Q: The target is the bacterial ubiquinone/menaquinone biosynthesis methyltransferase UbiE.

Target sequence: MSDKSNKKFWDKFAKLYASFMKKDKDVYDKVCGYINPHLSKDMNVLELACGSGQLSFNLSKYTKSWIATDFSKQMIFEARKHGEYENLVFEIADATSLIYADDKFDCVVIANALHIMPEPEKAMKEIYRVLKPNGTLFAPTFLWKEGKQSKIIKSLMSIVGFKMYKEWDKKQFQDFTHEYGFSVAEMKLVNGGLAPVGVMIAYKK

Starting minibinder: SPNAAELLALAREARKHEKAGDPKSFSETMKKILRVLDKVVKEMGYTEEERNQIIDKFLGLHKMILDGMRKM

Predicted complex (target, then binder):
Amino acid sequence: MSDKSNKKFWDKFAKLYASFMKKDKDVYDKVCGYINPHLSKDMNVLELACGSGQLSFNLSKYTKSWIATDFSKQMIFEARKHGEYENLVFEIADATSLIYADDKFDCVVIANALHIMPEPEKAMKEIYRVLKPNGTLFAPTFLWKEGKQSKIIKSLMSIVGFKMYKEWDKKQFQDFTHEYGFSVAEMKLVNGGLAPVGVMIAYKK
Amino acid sequence: SPNAAELLALAREARKHEKAGDPKSFSETMKKILRVLDKVVKEMGYTEEERNQIIDKFLGLHKMILDGMRKM
């Protein structure tokens, strides 16, 4: 009886896990699909919080140059193992204190990082500074307040201690972005599973 | 309830592993949480559809925390 119940649970879990993995890949593909049409071979791009380079390797091939950065040495080390492209460079950088000159980049990409940063305000100021006039910011971001969360999921997040430093809805994220000198052109919502992802496209005013 | 108490204890264990930056132990504890979570949501009277959605959200939470550990 307990063996049959345990097997029944794990069979159900395998199906739910497969469904979850399919949705996760779909979100990634949609995010790339929304960003890709805005890129061109004339663009110099800075990516912040690149992780192991998932977006970097996919999107850099459409641009002139791509500098992918992350604060974590380990993430950059892992990203470099995946290969080298002539126009794609991985560097260690602090998004709140960048080493790059004013007005250097046509685009900045920062995905799934602003909502978990301790000081996203400083990152936005640096993004603004390093973007050329009329440069583009792409910032796919989890919008926690756009999602419907059960009490039990909220409780688990609280107990585990994972901190969502910014719990934005769409309007709050737009207002935050406007506060730091950007004009939001688009913010399409993608069903991100845990919470919607707002694929924000904004221009430096 | 005993299941709710166990869930709480496991969540605190997961917190220790997340703070320690130990993704393997974190994931092992999150698997234990998953089984107990299924029992707790049944006790709370959620429909099967609601229970499946809660489990899907839990998988998303697990991935988000693991991703944060790797980016931090």

A: All structures and binding effects described here are computed predictions, not measurements.

Q: What happens in the first trial, R15V/I65Y?

A: The binder's Arg15, in helix 1, rests against target Val160, and its Ile65, in helix 3, against target Phe162. With both replaced, computed binding goes down. The variant cannot be placed reliably on the target, so contacts offer no explanation, and neither mutation can be singled out. The start remains the working design.

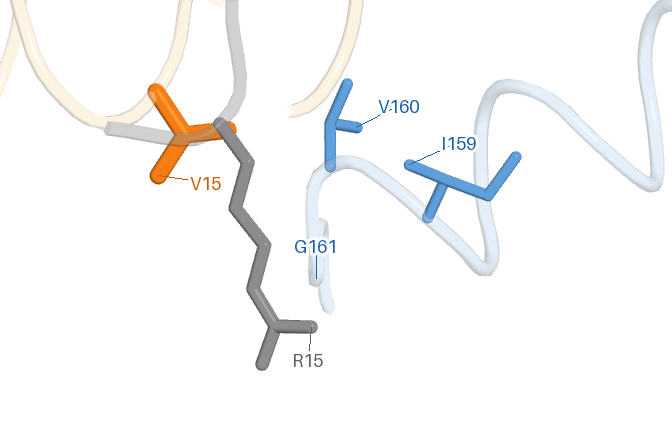
R15V is shown near target Ile159, Val160 and Gly161, with the old side chain gray, the new one orange and target residues blue. Dashes in these pictures mark polar contacts in a single prediction; the description keeps to bonds found in a majority of the models.

Q: What about R35P, in helix 2, where Arg35 touches target Phe9?

A: Predicted affinity is about the same, and the mutation is not kept. Proline still meets Phe9, although binder Leu34 loses that contact and binder Leu59 loses target Phe13. The long, charged side chain seems dispensable here.

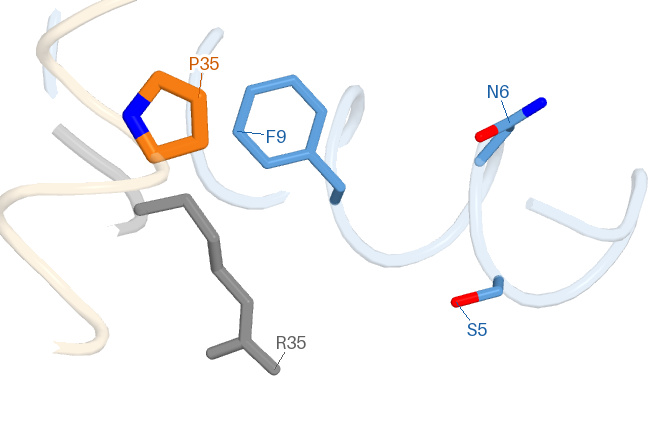
R35P is shown with target Ser5, Asn6 and Phe9.

Q: And L61K, in helix 3?

A: Leu61 lies against target Met157. Predicted affinity falls sharply with lysine, so leucine stays. There is no dependable model of this complex, but putting a charge against a nonpolar surface is a plausible cost.

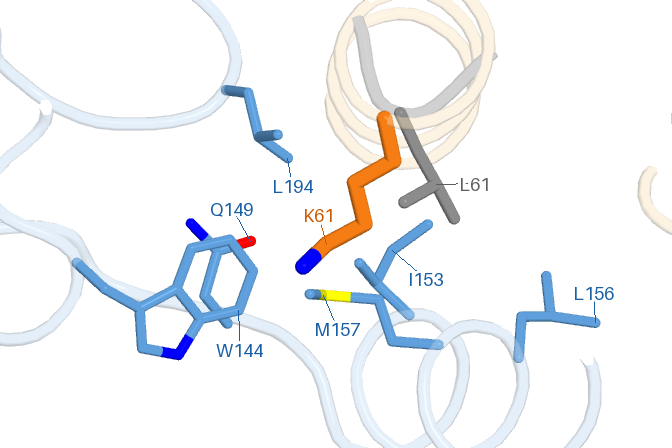
L61K is laid onto the earlier design's pose, among target Trp144, Gln149, Ile153, Leu156, Met157 and Leu194.

Q: How does R35V, replacing the arginine beside target Phe9, compare with the working design?

A: Computed binding hardly moves, and Arg35 stays. Valine touches target Phe9 and Trp10, while binder Met44 takes over from Ile54 against target Ile152. A short hydrophobic side chain apparently serves as well as arginine's hydrocarbon stem.

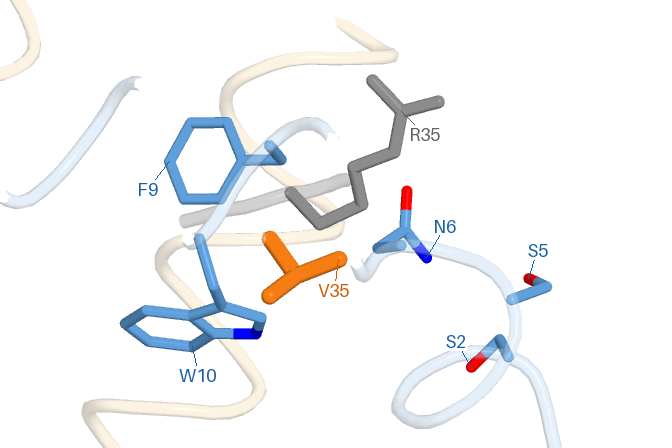
R35V appears beside target Ser2, Ser5, Asn6, Phe9 and Trp10.

Q: What does L7F/L61I do?

A: Binder Leu7, in helix 1, contacts target Leu156, and binder Leu61 contacts the neighboring Met157. Predicted affinity falls, and the pair is dropped. The variant's placement is too uncertain to read contacts from. Both mutations keep the side chains hydrophobic, which suggests a problem of shape at one or both positions.

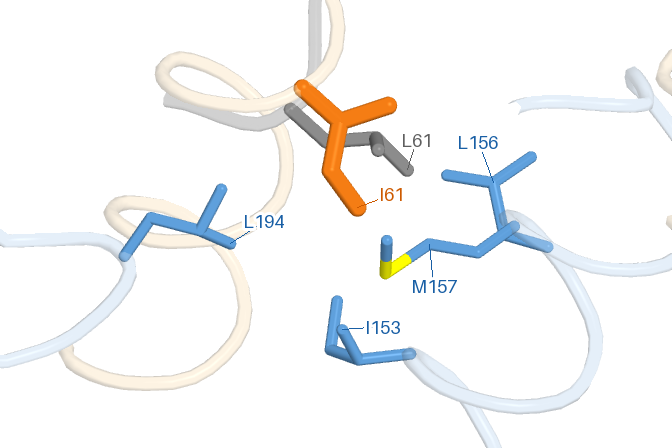
L61I is shown with target Ile153, Leu156, Met157 and Leu194.

Q: In helix 2, Leu34 sits against target Phe9 and Phe13. What comes of L34P?

A: Computed binding goes up by a large margin, and this becomes the working design. Pro34 keeps the Phe13 contact but gives up Phe9. Binder Arg35 now reaches target Trp10, and binder Val41 and Met44 replace Leu37 and Ile54 against target Ile152. Proline often disturbs a helix, and here it may let helix 2 settle differently, though the contacts alone do not explain so large an effect.

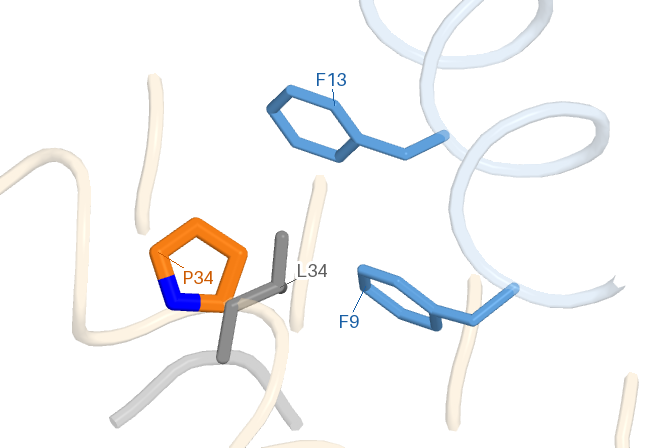
L34P appears next to target Phe9 and Phe13.

Q: What about L61I alone, on this design?

A: Here Leu61 touches target Leu156 and Met157. Predicted affinity falls steeply, so leucine is retained. Isoleucine keeps Met157 but trades Leu156 for target Ile153 and Leu194. Elsewhere, binder Met44, Met64 and Met72 lose target Ile152, Met164 and Pro118, respectively. Branching close to the backbone may shift how helix 3 sits, and could also have contributed to the L7F/L61I result.

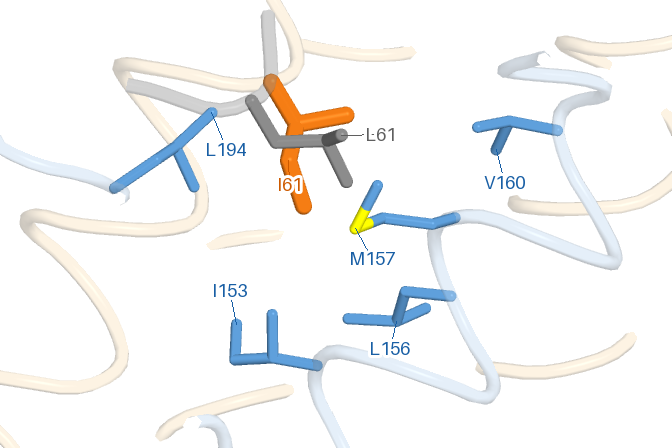
L61I is shown among target Ile153, Leu156, Met157, Val160 and Leu194.

Q: How does E18Y fare?

A: Glu18, in helix 1, only grazes target Gly161. With tyrosine, predicted affinity rises strongly, and the mutation joins the working design. Tyr18 lies across target Val160, Gly161 and Phe162. Binder Arg15 also gains contact with target Ile159 and a hydrogen bond to its backbone, while binder Met72 loses target Pro118. A broad aromatic ring probably covers this largely nonpolar helix end and loop better than a carboxylate does.

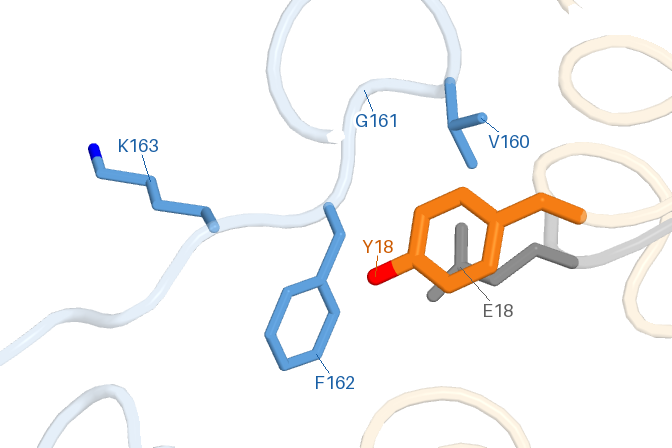
E18Y is shown beside target Val160, Gly161, Phe162 and Lys163.

Q: Leu59, in helix 3, meets target Phe13, Tyr17 and Phe20. What does L59F change?

A: Computed binding stays roughly level, so Leu59 remains. Phenylalanine keeps Tyr17 and Phe20 and exchanges Phe13 for target Leu16, which looks like an even trade of hydrophobic contacts.

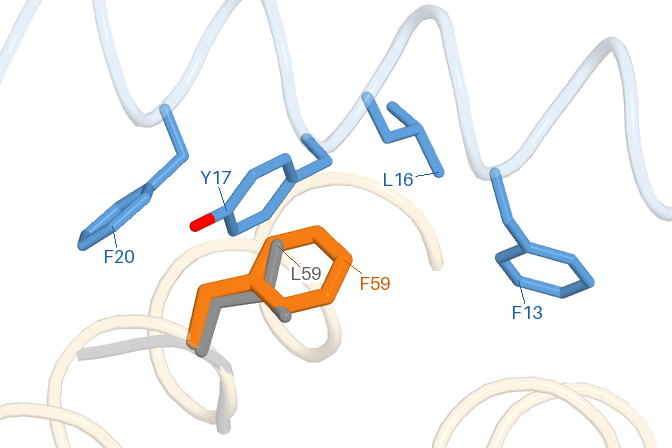
L59F appears with target Phe13, Leu16, Tyr17 and Phe20.

Q: And M72Y, at the binder's C terminus?

A: Met72 leans on target Met117. The mutation makes little difference to predicted affinity and is not carried forward. Tyrosine touches the same methionine, and its ring seems to find nothing extra.

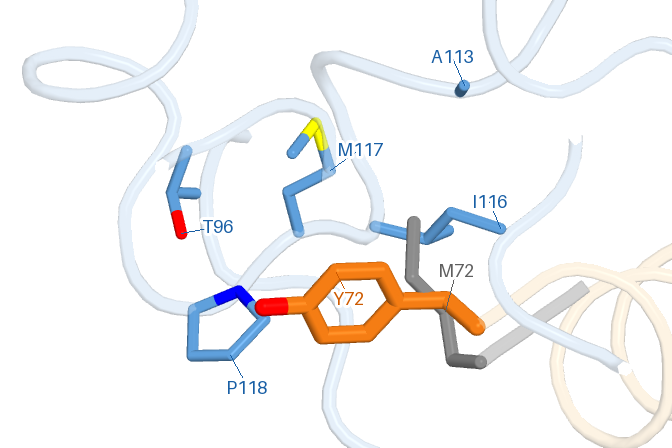
M72Y is shown near target Thr96, Ala113, Ile116, Met117 and Pro118.

Q: What happens with L7F/Y18I?

A: Binder Leu7 touches target Leu156, while Tyr18 spans target Val160, Gly161 and Phe162. Computed binding goes far down, leaving the working design as it is. Phe7 still meets Leu156, but Ile18 reaches only Val160. Binder Leu8, Phe26 and Leu37 lose target Ile159, Val160 and Leu156, respectively, although binder Leu61 gains Leu156. Losing the tyrosine's coverage is a likely cause given E18Y, but the share due to L7F cannot be separated.

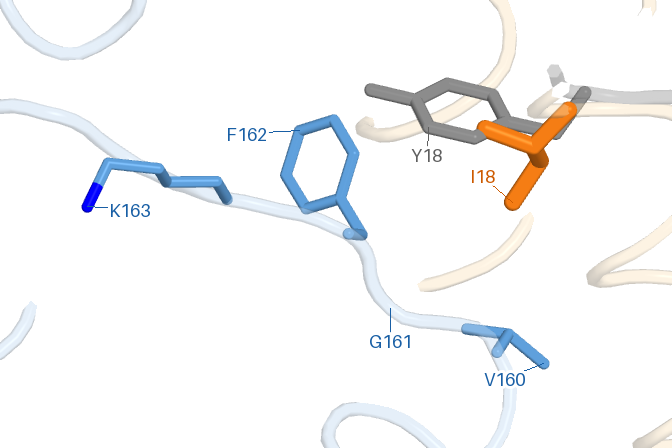
Y18I is shown with target Val160, Gly161, Phe162 and Lys163.

Q: What about L59E, at the leucine facing target Phe13, Tyr17 and Phe20?

A: There is a large fall in predicted affinity, and the mutation is discarded. Glutamate holds only Phe20. Binder Ile55 loses target Phe13, and binder Lys63 no longer nestles against target Phe20 and Asp24. Since leucine and phenylalanine perform alike, this aromatic patch probably needs a nonpolar partner more than one exact shape.

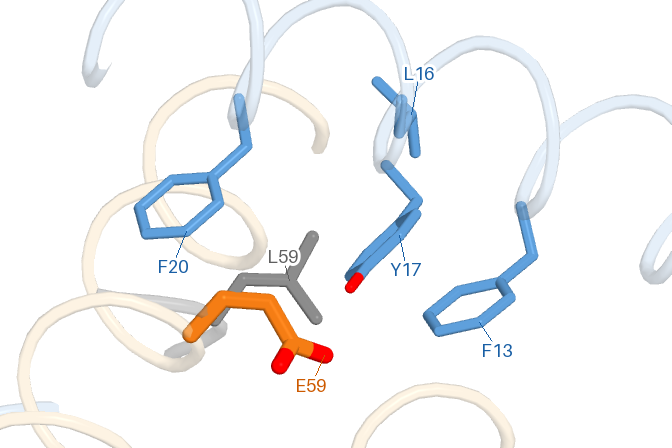
L59E appears among target Phe13, Leu16, Tyr17 and Phe20.

Q: How does K57D/K71F, in helix 3, turn out?

A: Binder Lys57 touches target Ile153 and Leu194 and hydrogen-bonds to the target backbone at Lys148 and Leu194. Binder Lys71 touches target Ala49 and hydrogen-bonds to the backbone there and at Ala111. Predicted affinity rises, and both mutations enter the working design.

Those hydrogen bonds are gone, but Asp57 still contacts Ile153 and Leu194, and Phe71 settles against target Ala113, Ile116, Met117 and Pro118. Binder Leu37 and Ile54 regain target Ile152 as Met44 draws back, binder Met64 trades target Leu194 for Trp144, and binder Arg70 loses a backbone hydrogen bond to target Ser72. The ring's hydrophobic contacts may outweigh the lost bonds, but neither mutation is tested alone.

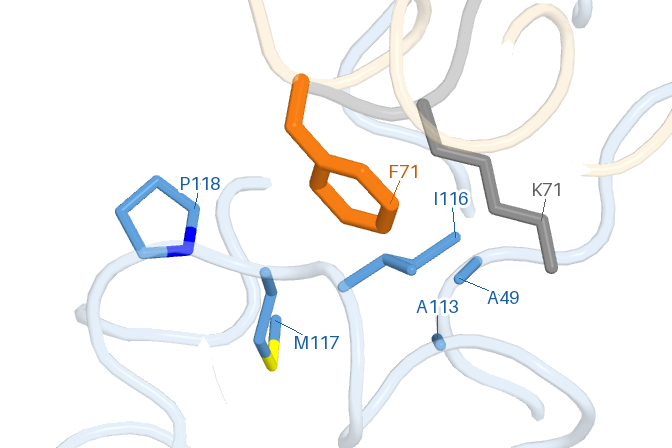
K71F is shown with target Ala49, Ala113, Ile116, Met117 and Pro118, with the earlier binder laid onto the variant's pose.

Q: Binder Arg35 now contacts target Asn6, Phe9 and Trp10, with a hydrogen bond to Asn6. What does R35E do?

A: Computed binding is essentially unchanged, so arginine stays. Glutamate loses Asn6 but keeps both aromatic contacts. With proline and valine also tolerated, neither charge nor that hydrogen bond appears to matter much.

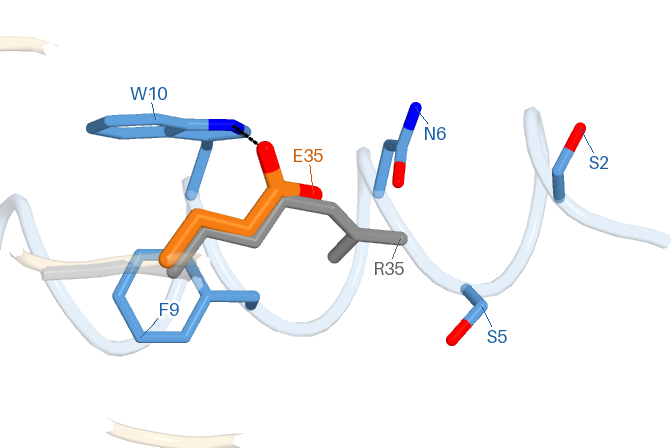
R35E is shown beside target Ser2, Ser5, Asn6, Phe9 and Trp10.

Q: And M44N, in helix 2?

A: Met44 just brushes target Ile152. Predicted affinity holds about steady, and the mutation is not adopted. Asparagine makes no consistent target contact, and binder Val41 loses Ile152 too, suggesting that this edge of the interface contributes little.

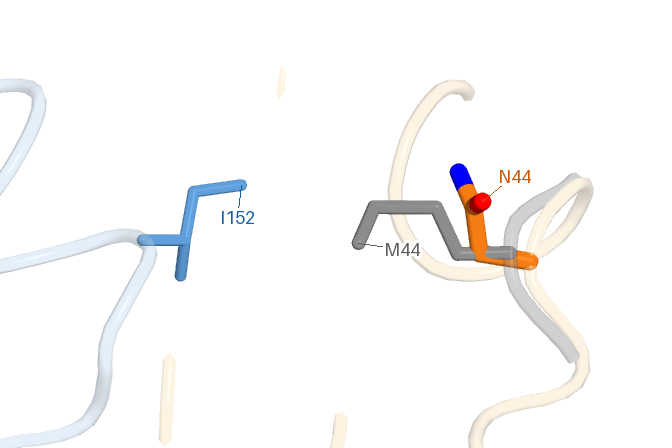
M44N appears near target Ile152.

Q: Which design comes out best overall?

A: The one carrying E18Y/L34P/K57D/K71F. Its predicted affinity is far above the start's, and its interface is modelled with confidence.

Its sequence: SPNAAELLALAREARKHYKAGDPKSFSETMKKIPRVLDKVVKEMGYTEEERNQIIDDFLGLHKMILDGMRFM

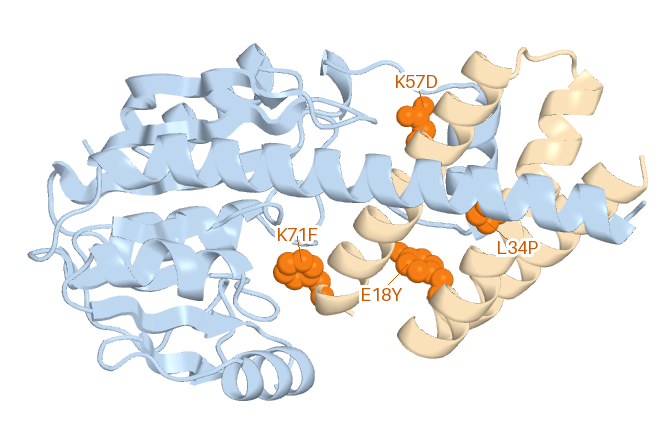
The whole final complex shows the target in pale blue and the binder in pale orange, with side chains that differ from the start as orange spheres.

Q: What does this target want from a binder?

A: The predictions favor nonpolar coverage of several target surfaces. Along the target's Ile152 to Phe162, they favor leucine at binder position 61 and tyrosine at 18, amid contacts from binder Leu7, Leu8, Leu37, Phe58 and Ile65. Against target Phe13, Tyr17 and Phe20, they favor leucine or phenylalanine at 59, with proline over leucine at 34. Near target Ala113 to Pro118, they favor phenylalanine at 71, at least when paired with aspartate at 57.

Modelled salt bridges join binder Asp38 and Glu48 to target Lys12, and binder Asp56, Lys63 and Arg70 to target Lys23, Asp24 and Asp70, respectively, though their value is untested. Binder positions 35, 44 and 72 tolerate the substitutions tried. The predictions argue against glutamate at 18 or 59, against lysine or even isoleucine at 61, and against the pairs R15V/I65Y and L7F/Y18I.